The target was a DUF1510 domain-containing protein from Listeria.

Target sequence: MIPTEQKGDHINSYEMDSQDWSEKVAAFSEATGIDKGDMTVWYVGRGENPATQSVGTISTKEDPDKAYRIYITWKDGSGWQPTKVEELKSNDKKN

Starting nanobody, numbered sequentially along the chain: DVQLQASGGGSVQAGGSLRLSCVASQNISSLFNIGWYRQVPGSQRERVALITVVKIKYAGSVEGRFTISRDNAKNSIYLQMNNLKPEDSAVYYCRALTGGVYWGQGTQVTVSS

Predicted starting complex, target first:
């Protein structure tokens, strides 16, 4: 788990330049073993609890058809924590 | 919750080998980030070897000497440690990531010069 550097009340942000976005991507990297430099992020969106949960779809850059879905949950003091990883049969976010 | 029990530590001479085992309380095939960390007193735990859905990752200092593996039928992961060096002396912990972070109890490895 990559600890958070965020302070204060957490706001779940999908802005790609935000610290929250960067910490989500770091959580996807830890959960799957795909390094950030080798990763394509196809989708990041809300989970079942939109304030604290997000879902990403990612692949390696070398194999965009082999995608993974990562479910992450925000935990105060600990940051984004991966809770589930699915290997997809196809990349439903490609194109 | 996942319970993890690590074992297999001990004392060996430099150049020797040890095999660590970690047994999980539930089906290990559902764990998507599992592996071994180690800690010397006064330092943070450092990642040693990790099995992820994409690849196996090793710390540079152990690559080529340590091998991590899993046996889903026994709900176990292993760390085969060859060509041990005094700097490998540490408490070794297994760790799993699935809906939370879960740590095993440590097992001491001591390598004498």
């Amino acid at each position: 788990m990559i600890p958070t550097e965020q302070k204060g009340d957490h706001i779940n942000s999908y802005e790609m330049d935000s610290q929250d976005w960067s910490e989500k991507v770091a959580a996807f990297s830890e959960a799957t073993g795909i390094d950030k430099g080798d990763m394509t992020v196809w989708y990041v969106g809300r989970g079942e609890n939109p304030a604290t949960q997000s879902v990403g779809t990612i692949s390696t850059k070398e194999d965009p058809d082999k995608a993974y879905r990562i479910y992450i949950t925000w935990k105060d003091g600990s940051g984004w924590q991966p809770t589930k990883v699915e290997e997809l049969k196809s990349n439903d976010k490609k194109n | 919750d996942v319970q993890l029990q690590a074992s297999g530590g001990g004392s060996v001479q430099a150049g020797g080998s040890l095999r660590l085992s970690c047994v999980a309380s539930q089906n290990i095939s559902s764990l998507f980030n599992i592996g071994w960390y180690r800690q010397v007193p006064g330092s943070q735990r450092e990642r040693v070897a990790l099995i992820t859905v994409v690849k196996i990752k090793y710390a540079g200092s152990v690559e080529g000497r340590f091998t991590i593996s899993r046996d889903n039928a026994k709900n176990s992961i292993y760390l085969q440690m060859n060509n041990l060096k005094p700097e490998d002396s540490a408490v070794y912990y297994c760790r799993a990531l699935t809906g939370g972070v879960y740590w095993g109890q440590g097992t001491q490895v001591t390598v004498s010069s």

All structures and binding effects described here were predicted by computation, and none was measured experimentally.

Trial 1 combined F32E in CDR1, V54I in CDR2 and R95F in CDR3, and was disfavored by the calculation. It traded an aromatic ring for an acid, enlarged a branched side chain and removed a positive charge. Neither the variant nor the starting nanobody could be placed reliably on the target, so contacts could not explain the difference. The starting design remained the incumbent.

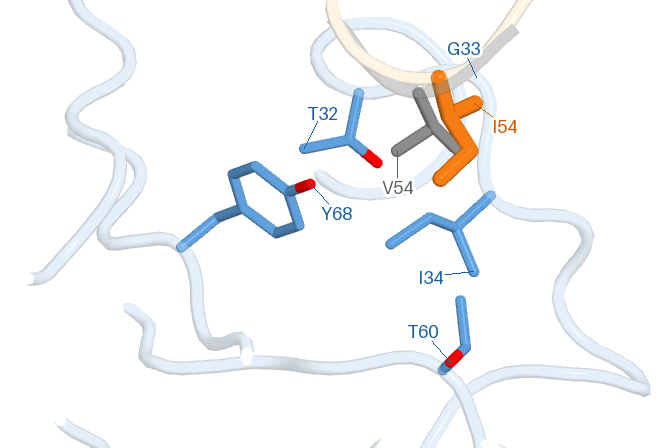
The V54I edit near target Thr32, Ile34 and Tyr68, with the old side chain in gray, the new one in orange and target residues in blue. Each close-up shows one of several predicted models, with close polar atoms joined by dashes; a bond that most other predictions lack is treated as absent in the text.

Trial 2 made F32N, L97I and G99K, and the variant underperformed in silico. A small amide replaced the CDR1 ring, while CDR3 gained a charge and lost a flexible glycine. The binding mode stayed uncertain, and the edits were dropped.

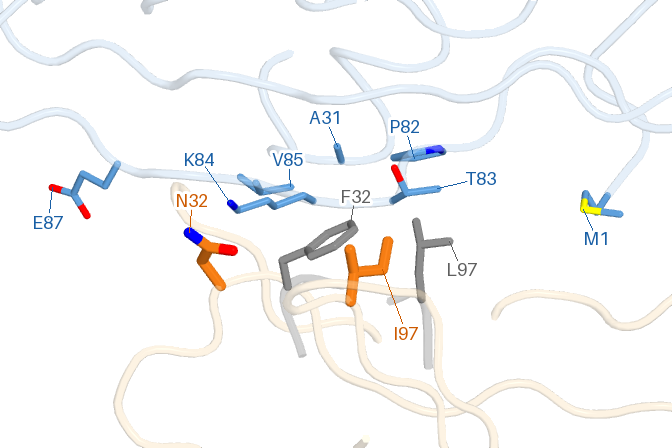
F32N and L97I, shown with target Met1, Ala31 and Pro82 through Val85.

The L97W and G99W pair in trial 3 was predicted to be damaging. Tryptophan can bury a broad surface, but only where there is room for its rigid rings. Adding this bulk to CDR3 produced no dependable placement, and the incumbent stood.

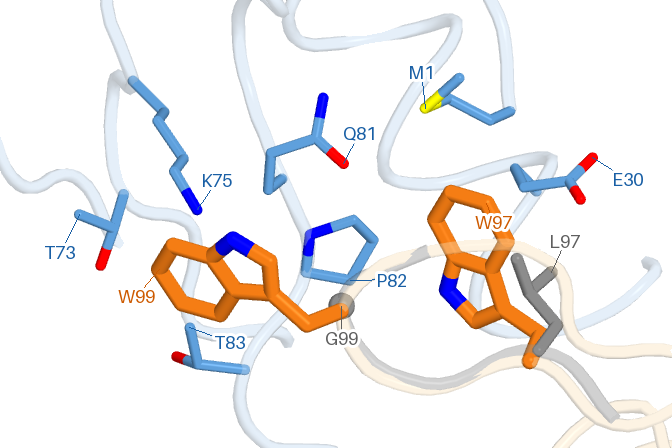
G99W and L97W near target Met1, Glu30 and Gln81, with the old binder laid onto the new pose.

In trial 4, F32Y with V53A was expected to give a weaker binder. The first edit added a hydroxyl to the CDR1 ring, and the second trimmed a nonpolar CDR2 side chain. With the complex still ill defined, neither could be singled out, and both were discarded.

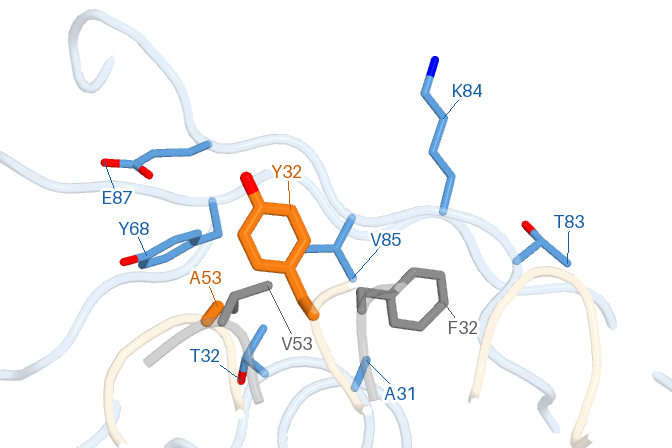
F32Y and V53A beside target Ala31, Tyr68 and Val85.

Trial 5 introduced T52N and K57Y in CDR2 and T98H in CDR3, a set the calculation disfavored. Both threonines gave way to larger polar residues, and a flexible, charged lysine became a neutral aromatic. No trustworthy interface emerged, and none of the edits was kept.

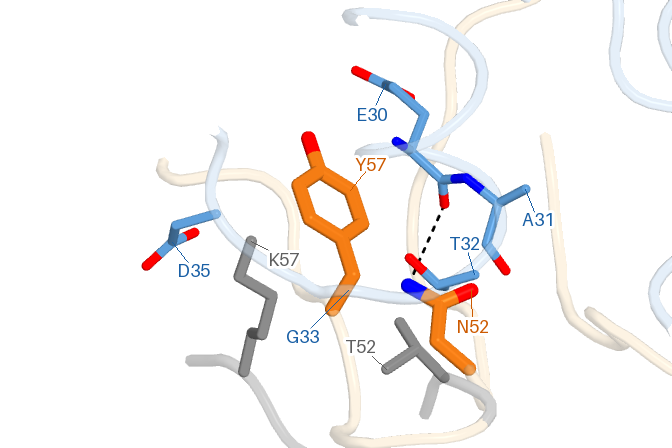
T52N and K57Y with target Glu30 through Gly33 and Asp35.

Trial 6 paired V54R with R95I and underperformed the incumbent in silico. In effect, a positive charge moved from CDR3 to CDR2, and a branched nonpolar side chain moved the other way. The variant's position on the target was too uncertain to interpret, and it was set aside.

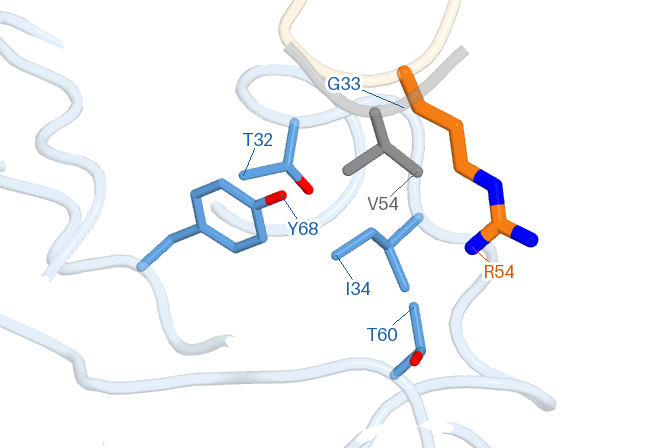
V54R near target Thr32, Ile34, Thr60 and Tyr68.

For T52P and L97K in trial 7, the prediction was weaker binding. Proline restricts the backbone and cannot donate hydrogen bonds as threonine does, while lysine puts a charge where leucine was nonpolar. Either might have been costly, but there were no reliable contacts to decide between them. Neither was retained.

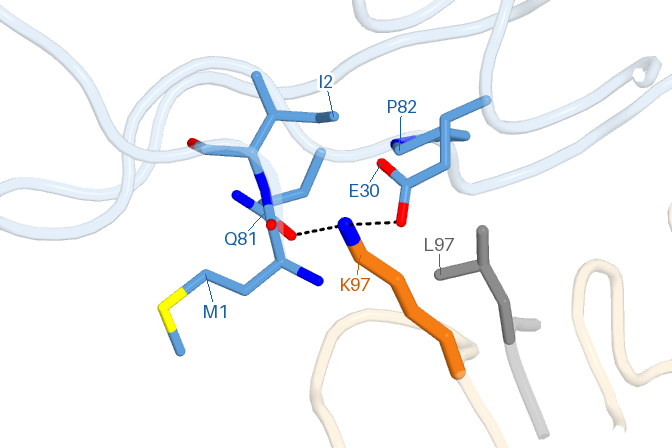
L97K beside target Met1, Ile2, Glu30 and Gln81.

Trial 8, with N33Y and V54L, was disfavored by the calculation. It enlarged side chains in both CDR1 and CDR2 without settling the nanobody onto a site, so the starting design remained the incumbent.

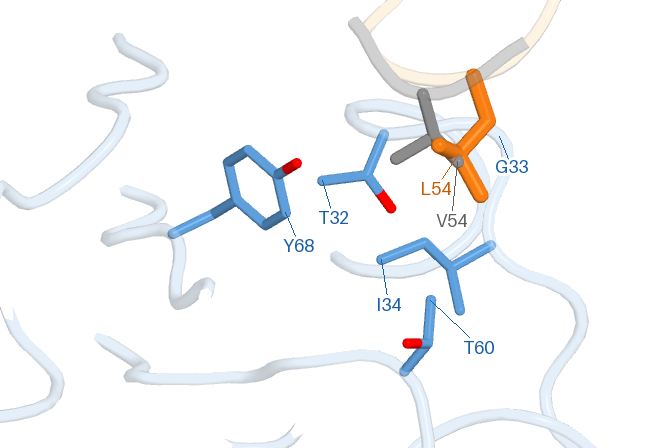
V54L shown with target Thr32, Gly33, Ile34 and Tyr68.

Trial 9 made L50F in CDR2 and G99N in CDR3, and the variant outperformed the incumbent in silico. For the first time, the nanobody adopted a well-defined pose. Its Phe50 lay against target Gly33, in the loop following a helix, while its Asn99 only grazed target Gln81 and Thr83. Glycine has no side chain, so it leaves backbone exposed for a flat ring to cover. That made Phe50 a plausible contributor, although Asn99 could also have helped by restricting the shape of CDR3. Both edits entered the new incumbent.

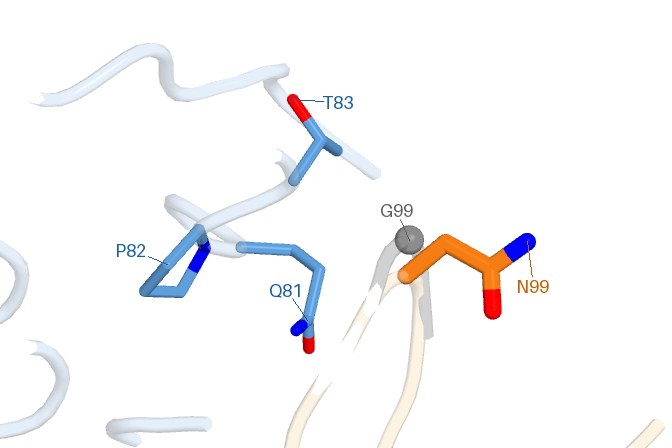
G99N next to target Gln81, Pro82 and Thr83.

In trial 10, N33K and K57N were predicted to be severely damaging. The incumbent's Asn33 had hydrogen-bonded to the backbone of target Glu30, and its Lys57 had rested on target Gly33 and formed a salt bridge with Asp35. After the edits, the pose was no longer reliable. A long lysine probably could not reproduce the short amide's geometry, and a neutral asparagine could not supply the salt bridge. Overall charge was unchanged, which suggested that placement mattered. Both edits were rejected.

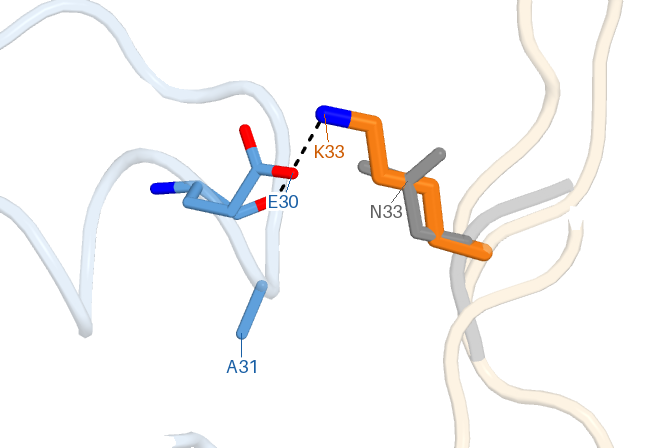
N33K beside target Glu30 and Ala31.

Trial 11 combined V54I with T98S, and the pair was predicted to be tolerated, with essentially no change. Binder Val54 had nestled against target Thr32, Ile34 and Tyr68. Isoleucine kept the Ile34 and Tyr68 contacts, reached Gly33 and made a main-chain hydrogen bond with the Thr32 backbone. Binder Lys57 also gained a hydrogen bond to the backbone of target Gly33, while Ser98 brushed target Pro82 and Thr83 as threonine had. The added bonds brought no net advantage, a reminder that a richer set of contacts need not mean a better design. The incumbent was unchanged.

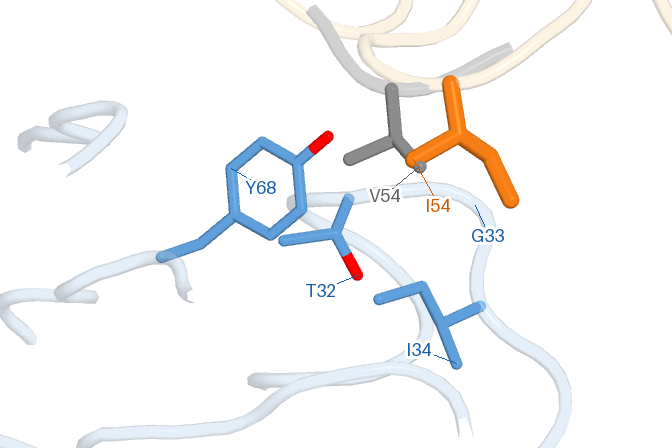
V54I among target Thr32, Gly33, Ile34 and Tyr68.

The F50L and G100K variant of trial 12 was expected to be a weaker binder. It removed the ring that covered target Gly33 and put lysine at a CDR3 position that had only skimmed target Gln81. The placement became uncertain again, even though binder Asn99 remained. This fitted a role for Phe50, but the accompanying lysine prevented a clean test. The edits were discarded.

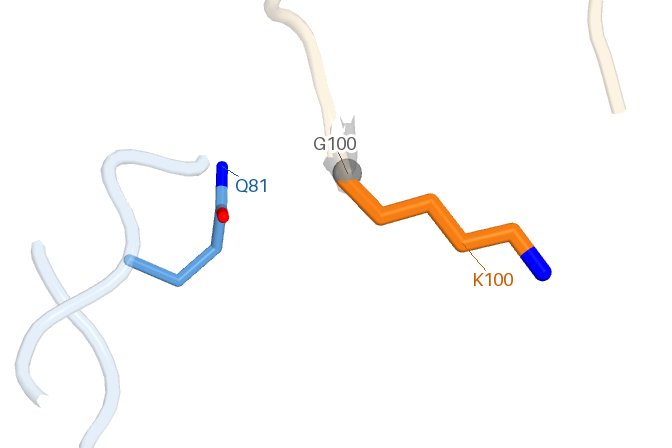
G100K near target Gln81, with the variant laid onto the earlier design's pose.

Trial 13 changed adjacent CDR3 residues with N99S and G100E, and it underperformed in silico. The incumbent's Asn99 had lain at the fringe of target Gln81 and Thr83, and its Gly100 at the fringe of Gln81. Such light contacts did not explain why the variant lost its defined pose, though a change in loop shape was possible. Neither edit was carried forward.

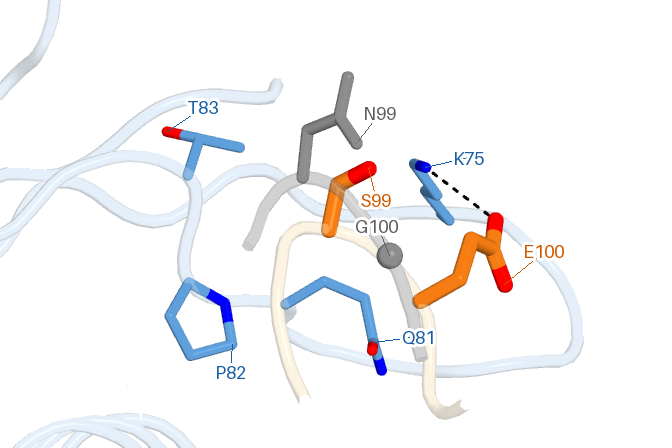
N99S and G100E with target Lys75, Gln81, Pro82 and Thr83.

Trial 14 brought together T98S, G100R and V101E in CDR3, and the calculation favored the result. Binder Ser98 kept a light touch on target Pro82 and Thr83 and extended it to Lys84. Arg100, like the glycine before it, only grazed target Gln81. Binder Val101 had leaned on target Met1, whereas Glu101 made just glancing contact with Met1 and Gln81. The contacts offered no clear reason for the gain, although charged residues generally suit a rim exposed to water. All three edits passed into the incumbent.

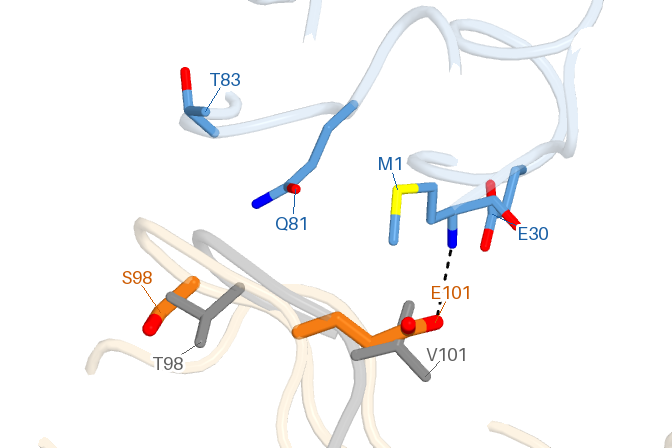
V101E and T98S near target Met1, Glu30, Gln81 and Thr83.

With K57L, R95E and S98T, trial 15 was expected to yield a much weaker binder. The incumbent's Lys57 and Arg95 had formed salt bridges with target Asp35 and Glu30, respectively. Leucine could not pair with an acid, and glutamate would be likely to repel one. The variant had no dependable pose. Position 98 had only brushed target Pro82 through Lys84, and threonine there had been compatible with this site before, so the lost charge pairs were the likelier cause. The set was rejected.

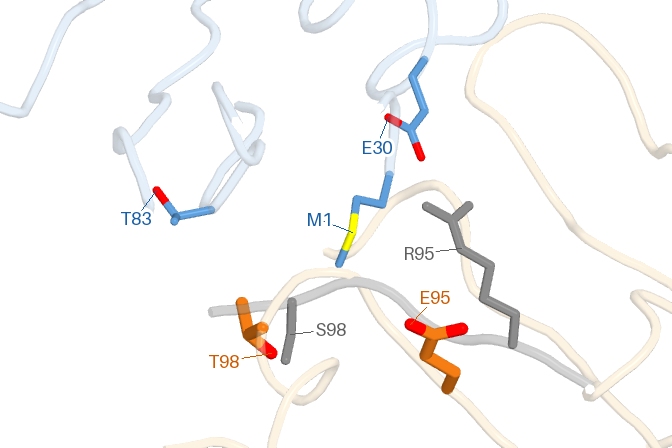
S98T and R95E beside target Met1, Glu30 and Thr83.

Trial 16 made V53K in CDR2 and N99D in CDR3, which together were predicted to be advantageous. Binder Val53 had contacted target Tyr68 and Val85, and lysine retained only Val85. Binder Asp99 still grazed target Thr83 but no longer reached Gln81. Lysine's hydrocarbon stem can lie on a nonpolar residue while its charged tip stays in water, which may explain how it fitted. The gain itself was not evident from the contacts and could not be assigned to either edit. This variant became the incumbent.

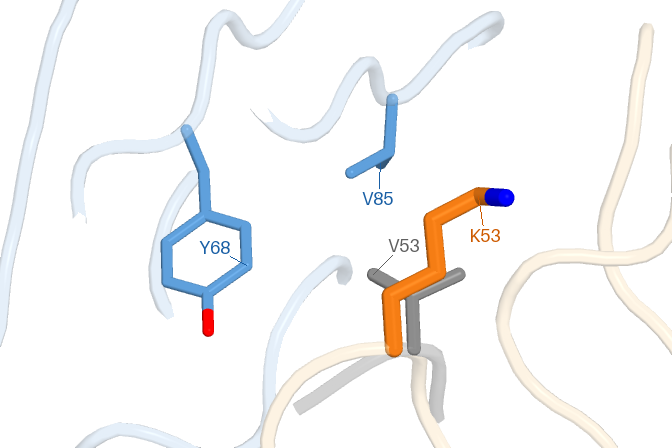
V53K with target Tyr68 and Val85.

In trial 17, F32H and S98M were strongly disfavored by the calculation. Binder Phe32 had spanned target Ala31 on the helix and Pro82, Thr83, Lys84 and Val85 on a strand, while Ser98 had only skirted Pro82 and Thr83. The variant could not be placed with confidence. Histidine is smaller and more polar than phenylalanine and probably suited that patch less well, though the longer methionine may also have crowded the edge. Both edits were dropped.

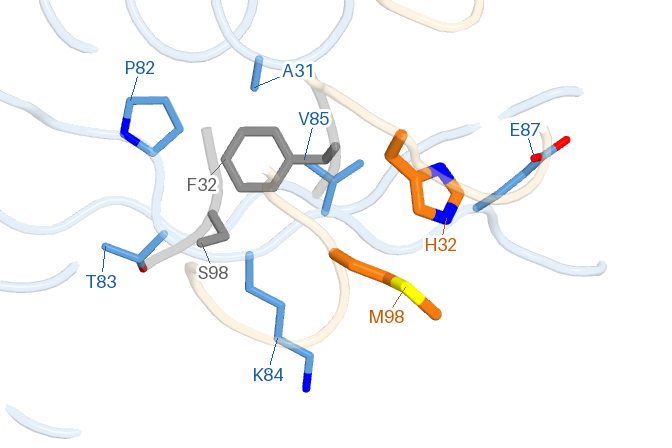
F32H and S98M near target Ala31 and Pro82 through Val85.

Trial 18 combined V54M with S98Y and underperformed by a wide margin in silico. Compact binder Val54 had fitted against target Thr32, Ile34 and Tyr68, and Ser98 had made slight contact with target Pro82 and Thr83. With the larger residues, the pose became unreliable. Flexible methionine may have fitted less well than valine or isoleucine, or tyrosine may have lacked room beside the strand. The incumbent was retained.

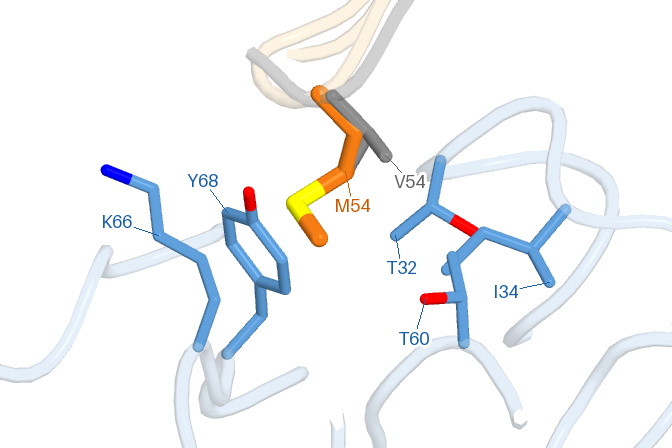
V54M near target Thr32, Ile34 and Tyr68, with the variant laid onto the earlier design's pose.

The best design overall came from trial 16 and carried L50F, V53K, T98S, G99D, G100R and V101E relative to the start. It was expected to be a much stronger binder than the starting nanobody, and its interface was predicted with confidence.

Final sequence: DVQLQASGGGSVQAGGSLRLSCVASQNISSLFNIGWYRQVPGSQRERVAFITKVKIKYAGSVEGRFTISRDNAKNSIYLQMNNLKPEDSAVYYCRALSDREYWGQGTQVTVSS

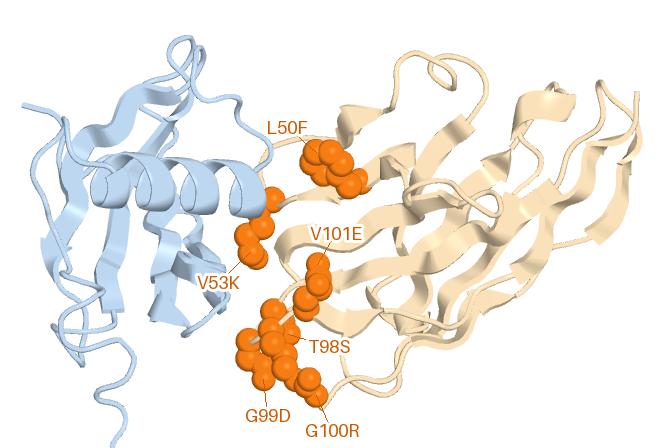
The final complex, with the target in pale blue, the binder in pale orange and side chains that differ from the start as orange spheres.

Against this target, the predictions favored positive charges placed at its acidic residues. Binder Arg95 and framework Arg47 formed salt bridges with target Glu30, and Lys57 paired with target Asp35. Binder Leu97 also lay against Glu30, while the short polar side chains of Asn33 and Thr52 suited hydrogen bonding to the target backbone at Glu30 and Thr32.

The favored designs surrounded these bonds with close nonpolar contact. Binder Phe32 covered target Ala31 and the Pro82 to Val85 strand, and Phe50 joined Lys55 and Lys57 over target Gly33. A compact, branched residue at binder position 54, valine or isoleucine, suited target Ile34 and Tyr68, while Lys53 rested on target Val85. At the CDR3 rim, the preferred combination was a small Ser98 followed by charged Asp99, Arg100 and Glu101.

The calculations disfavored variants that replaced Phe32, Asn33, Phe50, Thr52 or Leu97, removed the charge at Lys57 or Arg95, or put a bulky residue at position 98. Because every trial combined edits, these preferences were inferences from groups of changes. Together they favored keeping the salt bridges, backbone hydrogen bonds and phenylalanine rings in place while varying the rim.